# Side-chain replacements in a minibinder for a DUF2750 protein

The target was a DUF2750 domain-containing protein from a Porticoccaceae bacterium, possibly just one domain of it. Its site combined acidic loops with hydrophobic and aromatic side chains. All structures and binding changes here were computed, not measured.

Target sequence: MVPSEFIERILDQGYLWGLADSEMQHALVESLKYNETYVMPFWSKESGLAKICTDDWQDYKPVKITFDSFLDDWLVGMHNDLLLIGLDWDTDLSGEEYEPLDILEYIEGYMNGVSVE

Starting binder, 72 residues: MRFRLNENYEVTVKFNGDYYPVVLKARNSKRADYYRFGRDGRLIGARWRRLTPEQRRLVELALRLYERLARR

Structure prediction before any mutation:
């Protein structure tokens, strides 16, 4: 199930958060569901993300990503990279895993549905 | 396809029909780095974590092994 609260929040605020190191390598975590597959998590809120930036992740920081670049660049790019996406994961870097194009289709349907009488 | 080429790293290689998504992971860490390699064996794009000479050699080996094994 796609998390509608995540989508509604990033649409309303116009941006979201990723987690990246000083060379802008975004966090990747091994999938719990699929072999040889990795997941890149994103968040709707910055609060609490500092708790993740310890141990192996101590060089990572929250980074702001515009909603438009998420839609236009990130979701398609992640699909091409054969990555999955995580949305509003817990601070132990765990949560549901989604196909990036499923998220893109959900957002587009949400936006188009608002415009249909 | 996952390759455990030495005690320090494992490399995951895939092919999307156009280029090779590659993930390099130190075996003693939870973090992983991703890269894109073209069919010519060169890195695609910018903003990638710099590969050390050892890491580069392992990724290149993994790509060669992928080509021999996955295309059978």
């Amino acid at each position: 199930m796609v998390p509608s609260e995540f989508i509604e929040r990033i649409l309303d605020q116009g941006y979201l958060w990723g987690l990246a190191d000083s060379e802008m390598q975004h966090a990747l975590v091994e999938s719990l569901k699929y072999n040889e597959t990795y997941v890149m998590p994103f968040w709707s809120k910055e609060s609490g993300l500092a708790k993740i930036c310890t141990d192996d992740w101590q060089d990572y920081k929250p980074v702001k990503i515009t909603f438009d670049s998420f839609l236009d660049d990130w979701l398609v790019g992640m699909h091409n990279d054969l990555l999955l996406i995580g949305l509003d994961w817990d601070t132990d870097l765990s949560g549901e895993e989604y196909e990036p194009l499923d998220i893109l289709e959900y957002i587009e349907g949400y936006m188009n549905g608002v415009s249909v009488e | 396809m996952r390759f455990r080429l030495n005690e320090n790293y494992e490399v995951t290689v895939k092919f999307n029909g156009d280029y090779y998504p590659v993930v390099l992971k130190a075996r003693n860490s939870k973090r992983a780095d991703y890269y894109r390699f073209g069919r010519d064996g060169r890195l695609i794009g910018a903003r990638w974590r710099r590969l050390t000479p050892e890491q580069r050699r392992l990724v290149e080996l993994a790509l060669r092994l992928y080509e021999r094994l996955a295309r059978r």

## Lys30Arg

The binder's loop residue Lys30 had hydrogen-bonded through its backbone to target Asp56. Variant Lys30Arg gave a predicted affinity gain and became the best design so far. Arginine packed against target Val29, Glu30 and Leu32 and hydrogen-bonded to the backbones of Glu30 and Leu93. Its guanidinium group, a versatile hydrogen-bond donor, probably anchored the loop there.

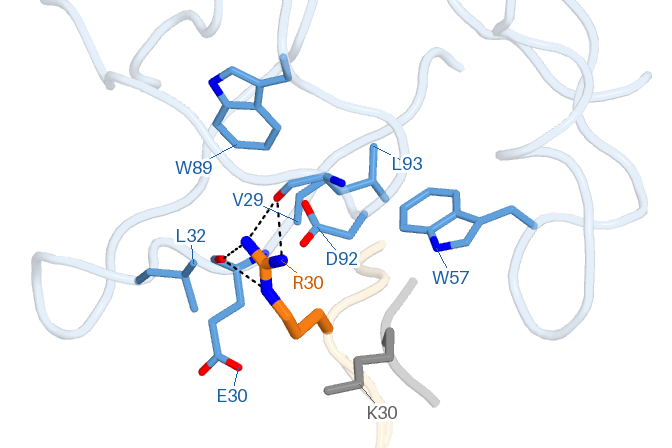
Lys30Arg near target Val29, Glu30, Leu32 and Leu93, with the old side chain gray, the new one orange and target residues blue. Only one of the repeated predictions is pictured each time, with dashes for its possible hydrogen bonds; some don't hold up in repeat predictions, and the text doesn't count them.

## Glu10Gln, Arg30Tyr and Arg47Asp

Binder Glu10 sat near the like-charged target Glu30, Arg30 held its new site, and Arg47 touched target Met24. Introducing Glu10Gln, Arg30Tyr and Arg47Asp brought a steep decline in predicted binding. Gln10 hydrogen-bonded to target Glu30 and Tyr38, but Tyr30 reverted to the Asp56 backbone contact and Asp47 had no stable partner. Losing the arginine anchor may have outweighed any relief of repulsion.

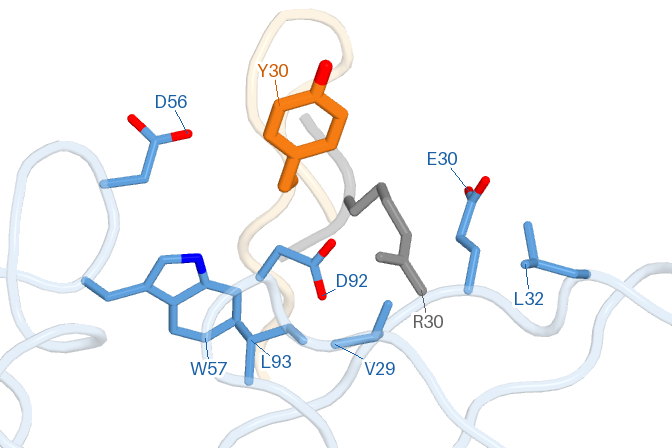
Arg30Tyr near target Val29, Glu30, Asp56 and Leu93.

## Arg50Pro, Ala70Met and Arg72Gln

Binder Arg50, Ala70 and Arg72 had no lasting target contacts. After Arg50Pro, Ala70Met and Arg72Gln, the modelled interface was more stable, and all three were carried forward. Only Pro50 reached the target, at Glu23. Proline may have stiffened its loop, though its contribution was not isolated.

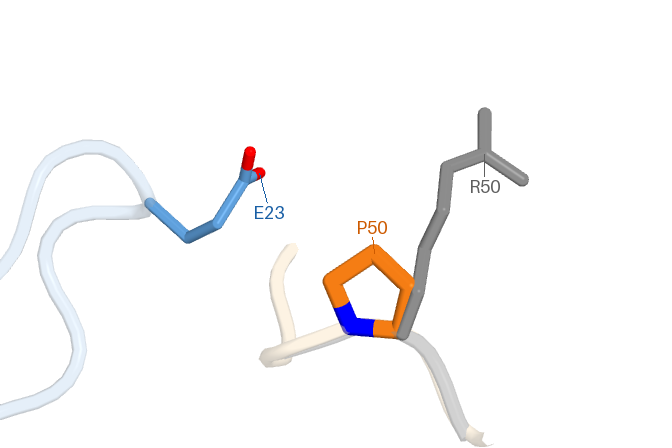
Arg50Pro beside target Glu23.

## Phe15Val

Binder Phe15, in a loop, only grazed target Leu82. With Phe15Val, predicted engagement was impaired. Valine grazed Leu82 too, but binder Asn16 and Tyr19 lost their packing on target Leu82 and Asn80, respectively. The aromatic ring may have supported this loop's shape.

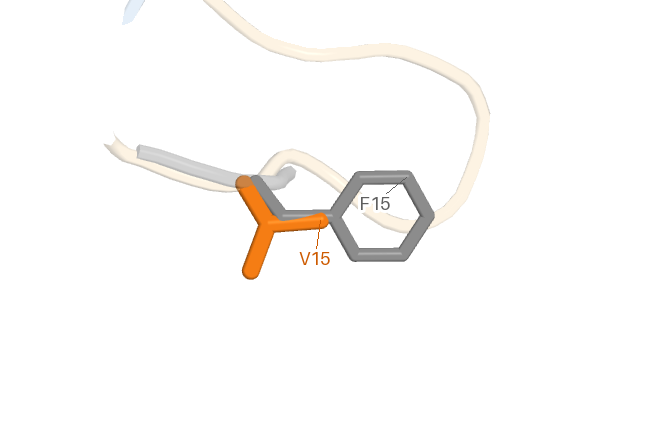
Phe15Val, with no target residue close enough to draw.

## Ala32Ile and Arg49Lys

Binder Ala32 paired its backbone with target Leu28 and packed on Leu28 and Tyr38, while Arg49 formed salt bridges with target Asp21 and Asp59. Ala32Ile and Arg49Lys greatly weakened predicted binding. Ile32 kept the packing without the backbone bond, and Lys49 lay against target Glu23 and Gln25 without salt bridges. Either loss could have mattered.

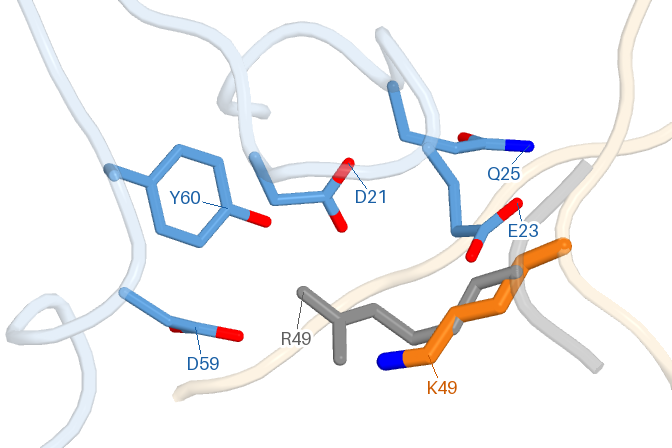
Arg49Lys among target Asp21, Glu23, Gln25 and Asp59.

## Asn16Gly, Arg30Met and Asp33Glu

Binder Asn16 hydrogen-bonded to the target's Asn80 backbone, Arg30 bonded to its Glu30 and Leu93, and Asp33 skimmed its Gln25 and Tyr60. Variant Asn16Gly, Arg30Met and Asp33Glu showed a large predicted affinity loss. Gly16 and Met30, whose side chains cannot donate hydrogen bonds, lost those links, and Glu33 approached the like-charged target Asp21. Each plausibly contributed.

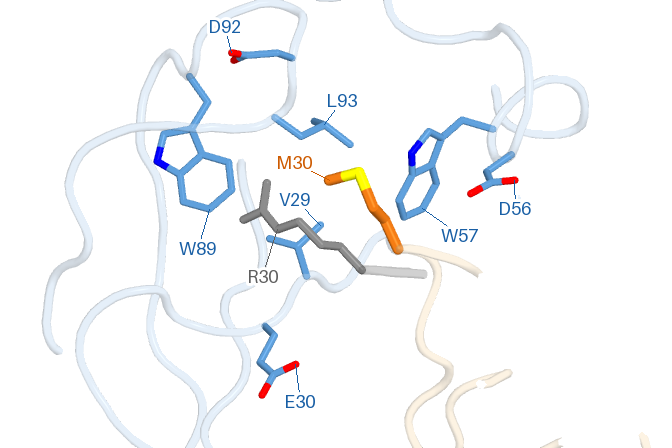
Arg30Met near target Val29, Glu30, Asp56 and Leu93.

## Val23Ile and Arg30Lys

Binder Val23 packed from a strand onto target Leu28 and Tyr38, and Arg30 lay along target Val29, Glu30 and Leu32. Introducing Val23Ile and Arg30Lys lowered predicted binding. Ile23 retained only Tyr38, while Lys30 moved to target Asp56 and Trp57. Positive charge alone apparently could not reproduce arginine's fit.

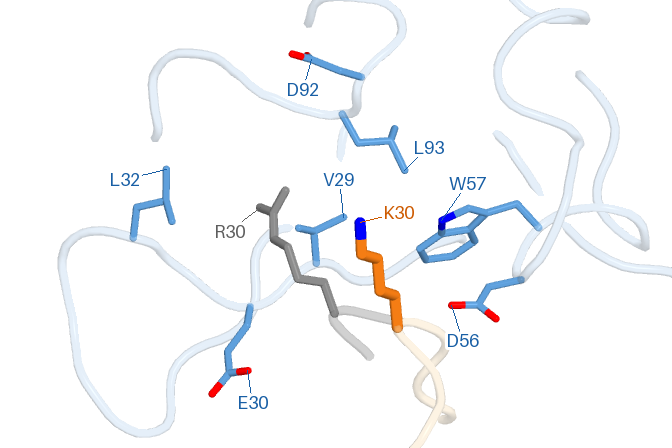
Arg30Lys near target Glu30, Asp56, Trp57 and Leu93.

## Trp48Ala and Arg71Gly

Binder Trp48 brushed target Glu23 and Gln25, and Arg71 had no persistent contact. The modelled interface after Trp48Ala and Arg71Gly was more stable, making this the best design so far. Ala48 brushed the same residues and Gly71 stayed clear. Binder Arg2 gained a backbone hydrogen bond to target Glu36, but the contacts did not clearly explain the gain.

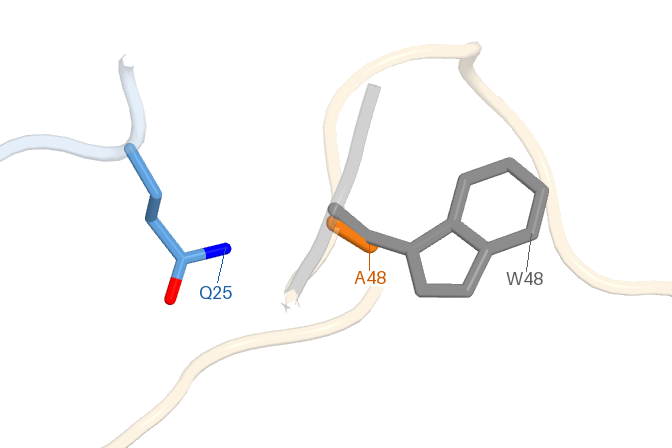
Trp48Ala beside target Gln25.

## Val23Tyr, Arg30Tyr and Arg47Met

Binder Val23 rested on target Leu28 and Tyr38, Arg30 bonded to target Glu30 and Leu93, and Arg47 lightly touched target residues 23–25. When the binder took on Val23Tyr, Arg30Tyr and Arg47Met, predicted engagement was severely impaired. Tyr23 added contacts with target Leu83 and the Asp81 backbone, and Met47 packed on target Met24. Tyr30 again fell back to target Asp56, a likely cost.

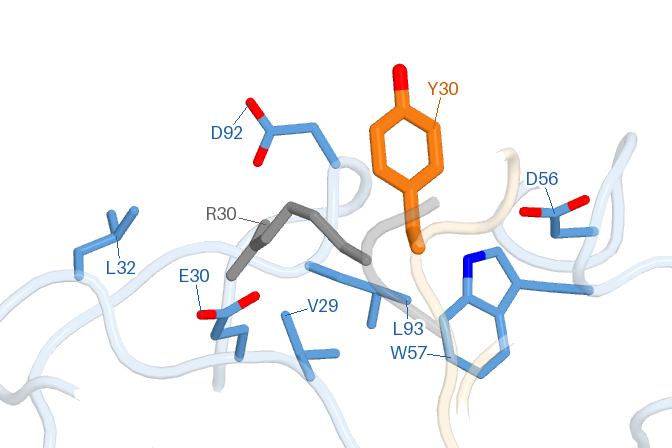
Arg30Tyr near target Glu30, Leu32, Asp56 and Leu93.

## Tyr34His

Binder Tyr34, on a strand, packed against target Gln25, Leu28 and Met40 and bonded through its backbone to Gln25. Tyr34His left predicted binding about as it was and was not kept. Histidine packed on target Leu28 and Asp81, suggesting that tyrosine's particular contacts were replaceable.

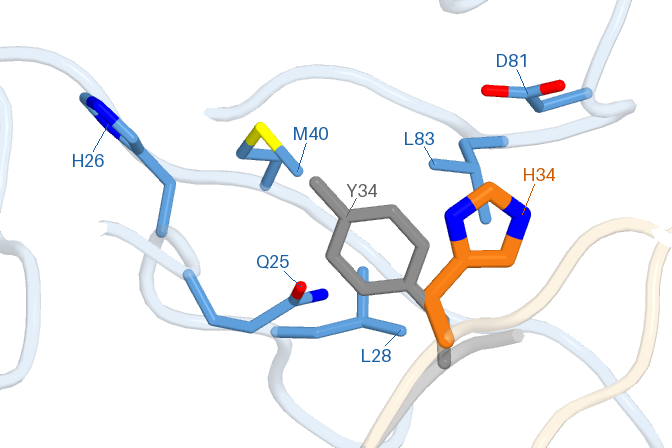
Tyr34His among target Gln25, Leu28, Met40 and Asp81.

## Thr12Ser and Arg30Gln

Binder Thr12 packed on target Glu36 and Tyr38 and hydrogen-bonded to Tyr38, while Arg30 bonded to target Glu30 and Leu93. Variant Thr12Ser and Arg30Gln gave a predicted affinity loss. Ser12 kept only the Tyr38 packing, and Gln30 touched target Val29, Trp57 and Leu93 without hydrogen bonds. Both smaller side chains seemed to hold their sites less well.

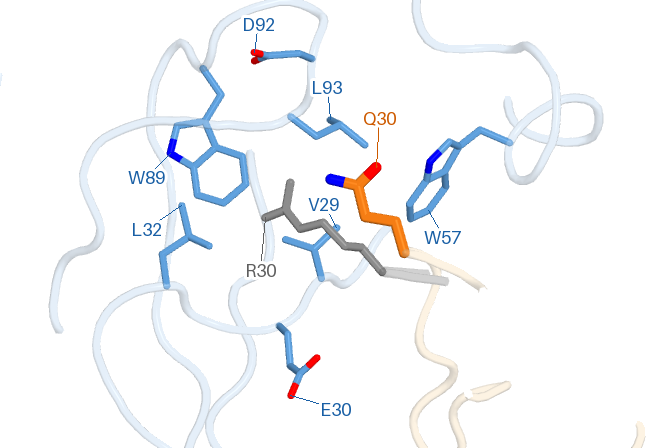
Arg30Gln near target Val29, Glu30, Trp57 and Leu93.

## Arg31Trp and Ala32Trp

Binder Arg31 packed on target Asp56, Trp57 and Tyr60 and hydrogen-bonded to Tyr60, while Ala32 sat against target Leu28 and Tyr38. Introducing Arg31Trp and Ala32Trp sharply reduced predicted binding. Trp31 found no stable contact, and Trp32 kept Leu28 but traded Tyr38 for Trp57. Adjacent bulky rings probably fitted this loop poorly.

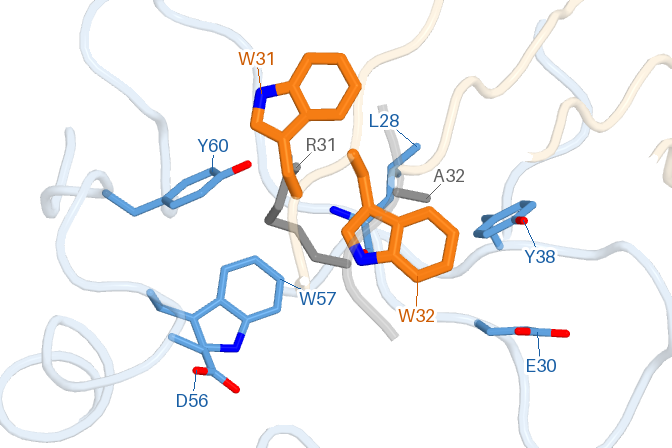
Arg31Trp and Ala32Trp near target Leu28, Tyr38, Trp57 and Tyr60.

## Ala26Arg and Tyr34Leu

Binder Ala26 had no regular target contact, and Tyr34 lay on target Gln25, Leu28 and Met40. The modelled interface after Ala26Arg and Tyr34Leu was more stable, and both were kept. Arg26 stayed off the target, while Leu34 packed on target Leu28, Asp81 and Leu83. Hydrophobic packing between leucines was a plausible reason, although an indirect effect of Arg26 remained possible.

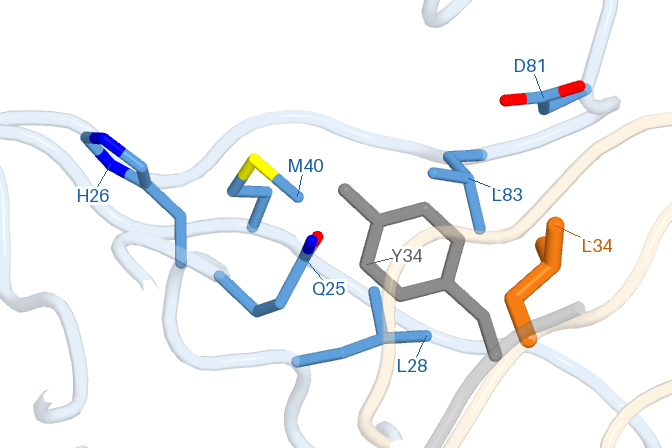
Tyr34Leu among target Leu28, Met40, Asp81 and Leu83.

## Pro21Trp, Arg31Trp and Arg47Phe

Binder Pro21 packed on target Asp81 and Leu82, and Arg31 engaged target Asp56, Trp57 and Tyr60. Binder Arg47 by now lay on target Met40 and Leu83, salt-bridged to Asp81. With Pro21Trp, Arg31Trp and Arg47Phe, predicted engagement was badly impaired. Both tryptophans made contacts, but Phe47 lost its predecessor's packing and salt bridge, and binder Asn16 lost its bond to target Asn80. Added bulk near that loop and the missing charge may both have hurt.

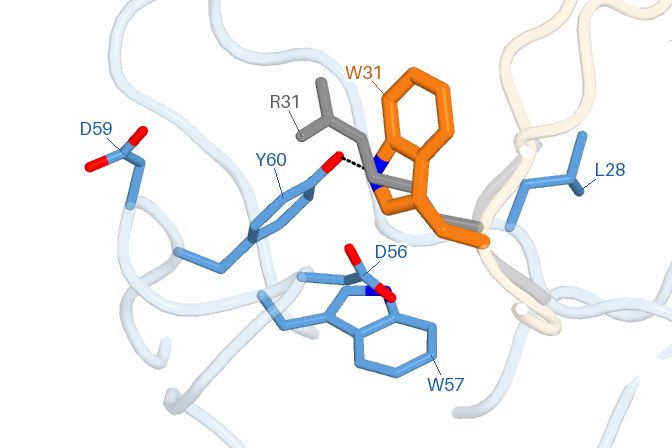
Arg31Trp near target Asp56, Trp57 and Tyr60.

## Pro21Arg and Ala32Glu

Binder Pro21 rested on target Asp81 and Leu82, and Ala32 on target Leu28 and Tyr38. Pro21Arg and Ala32Glu strongly weakened predicted binding. Arg21 reached target Tyr38 and the Leu82 backbone, while binder Lys14 lost hold of target Glu36. Glu32 kept its backbone pairing but brought negative charge near target Glu30, a likely source of repulsion.

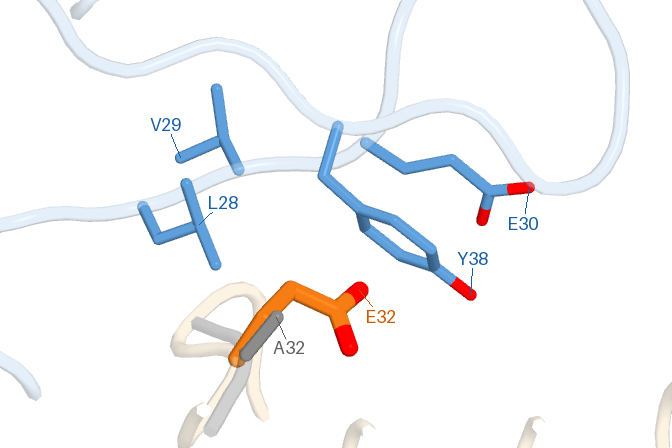
Ala32Glu near target Leu28, Val29, Glu30 and Tyr38.

## Arg2Leu, Arg26His and Ala32Glu

Binder Arg2 packed on and backbone-bonded to target Glu36, Arg26 had no stable partner, and Ala32 paired with target Leu28. Variant Arg2Leu, Arg26His and Ala32Glu showed a large predicted affinity loss. It could not be placed reliably on the target, so its contacts were unknown. A more negative binder may have suited this acidic surface poorly.

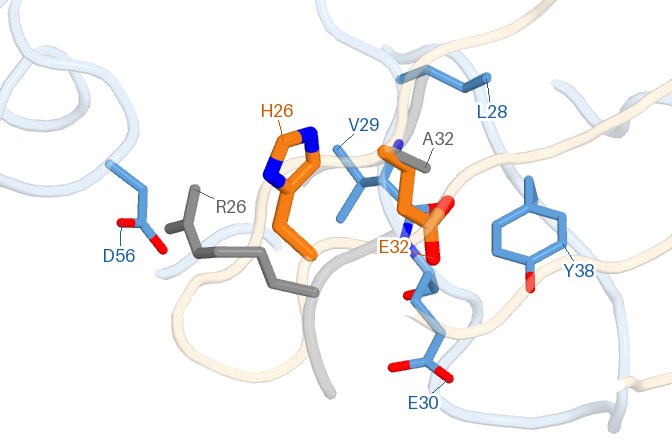
Ala32Glu and Arg26His laid onto the earlier design's pose, near target Leu28, Glu30 and Tyr38.

## What the predictions favored

The best design overall carried Ala26Arg, Lys30Arg, Tyr34Leu, Trp48Ala, Arg50Pro, Ala70Met, Arg71Gly and Arg72Gln. Its predicted binding was far better than the starting binder's, and its interface was confidently modelled.

Final sequence: MRFRLNENYEVTVKFNGDYYPVVLKRRNSRRADLYRFGRDGRLIGARARPLTPEQRRLVELALRLYERLMGQ

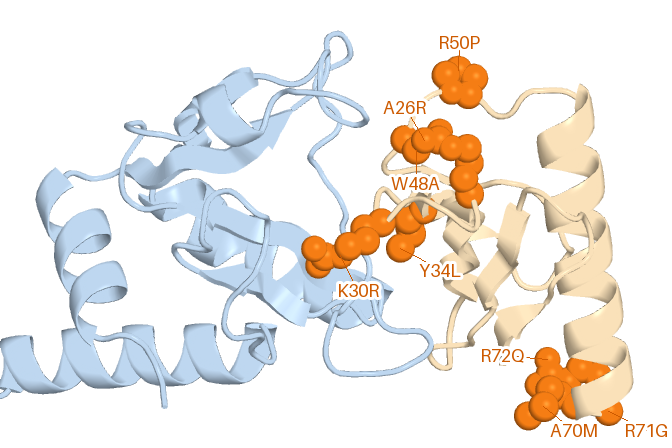
The final complex, with the target pale blue, the binder pale orange and side chains differing from the start as orange spheres.

The predictions favored a binder loop with Arg30 bonding to the target's Glu30 and Leu93 backbones, Arg31 against its Trp57 and Tyr60, and a small Ala32 paired with its Leu28. Arg30 had the clearest support, having been introduced alone. Binder Arg36 and Arg47 supplied positive charge for target Asp81, as Arg49 did for Asp21 and Asp59.

Compact nonpolar side chains at binder positions 21, 23 and 34 suited the patch around target Leu28, Tyr38, Leu82 and Leu83. Binder Thr12 and Asn16 provided hydrogen bonds to target Tyr38 and Asn80, with Phe15 apparently supporting the adjoining loop.

The predictions argued against shrinking binder Phe15, replacing Arg30, adding bulk at positions 21, 23, 31 or 32, and placing an acid at position 32. Apart from Phe15Val, these warnings came from combined replacements, so individual blame remained uncertain.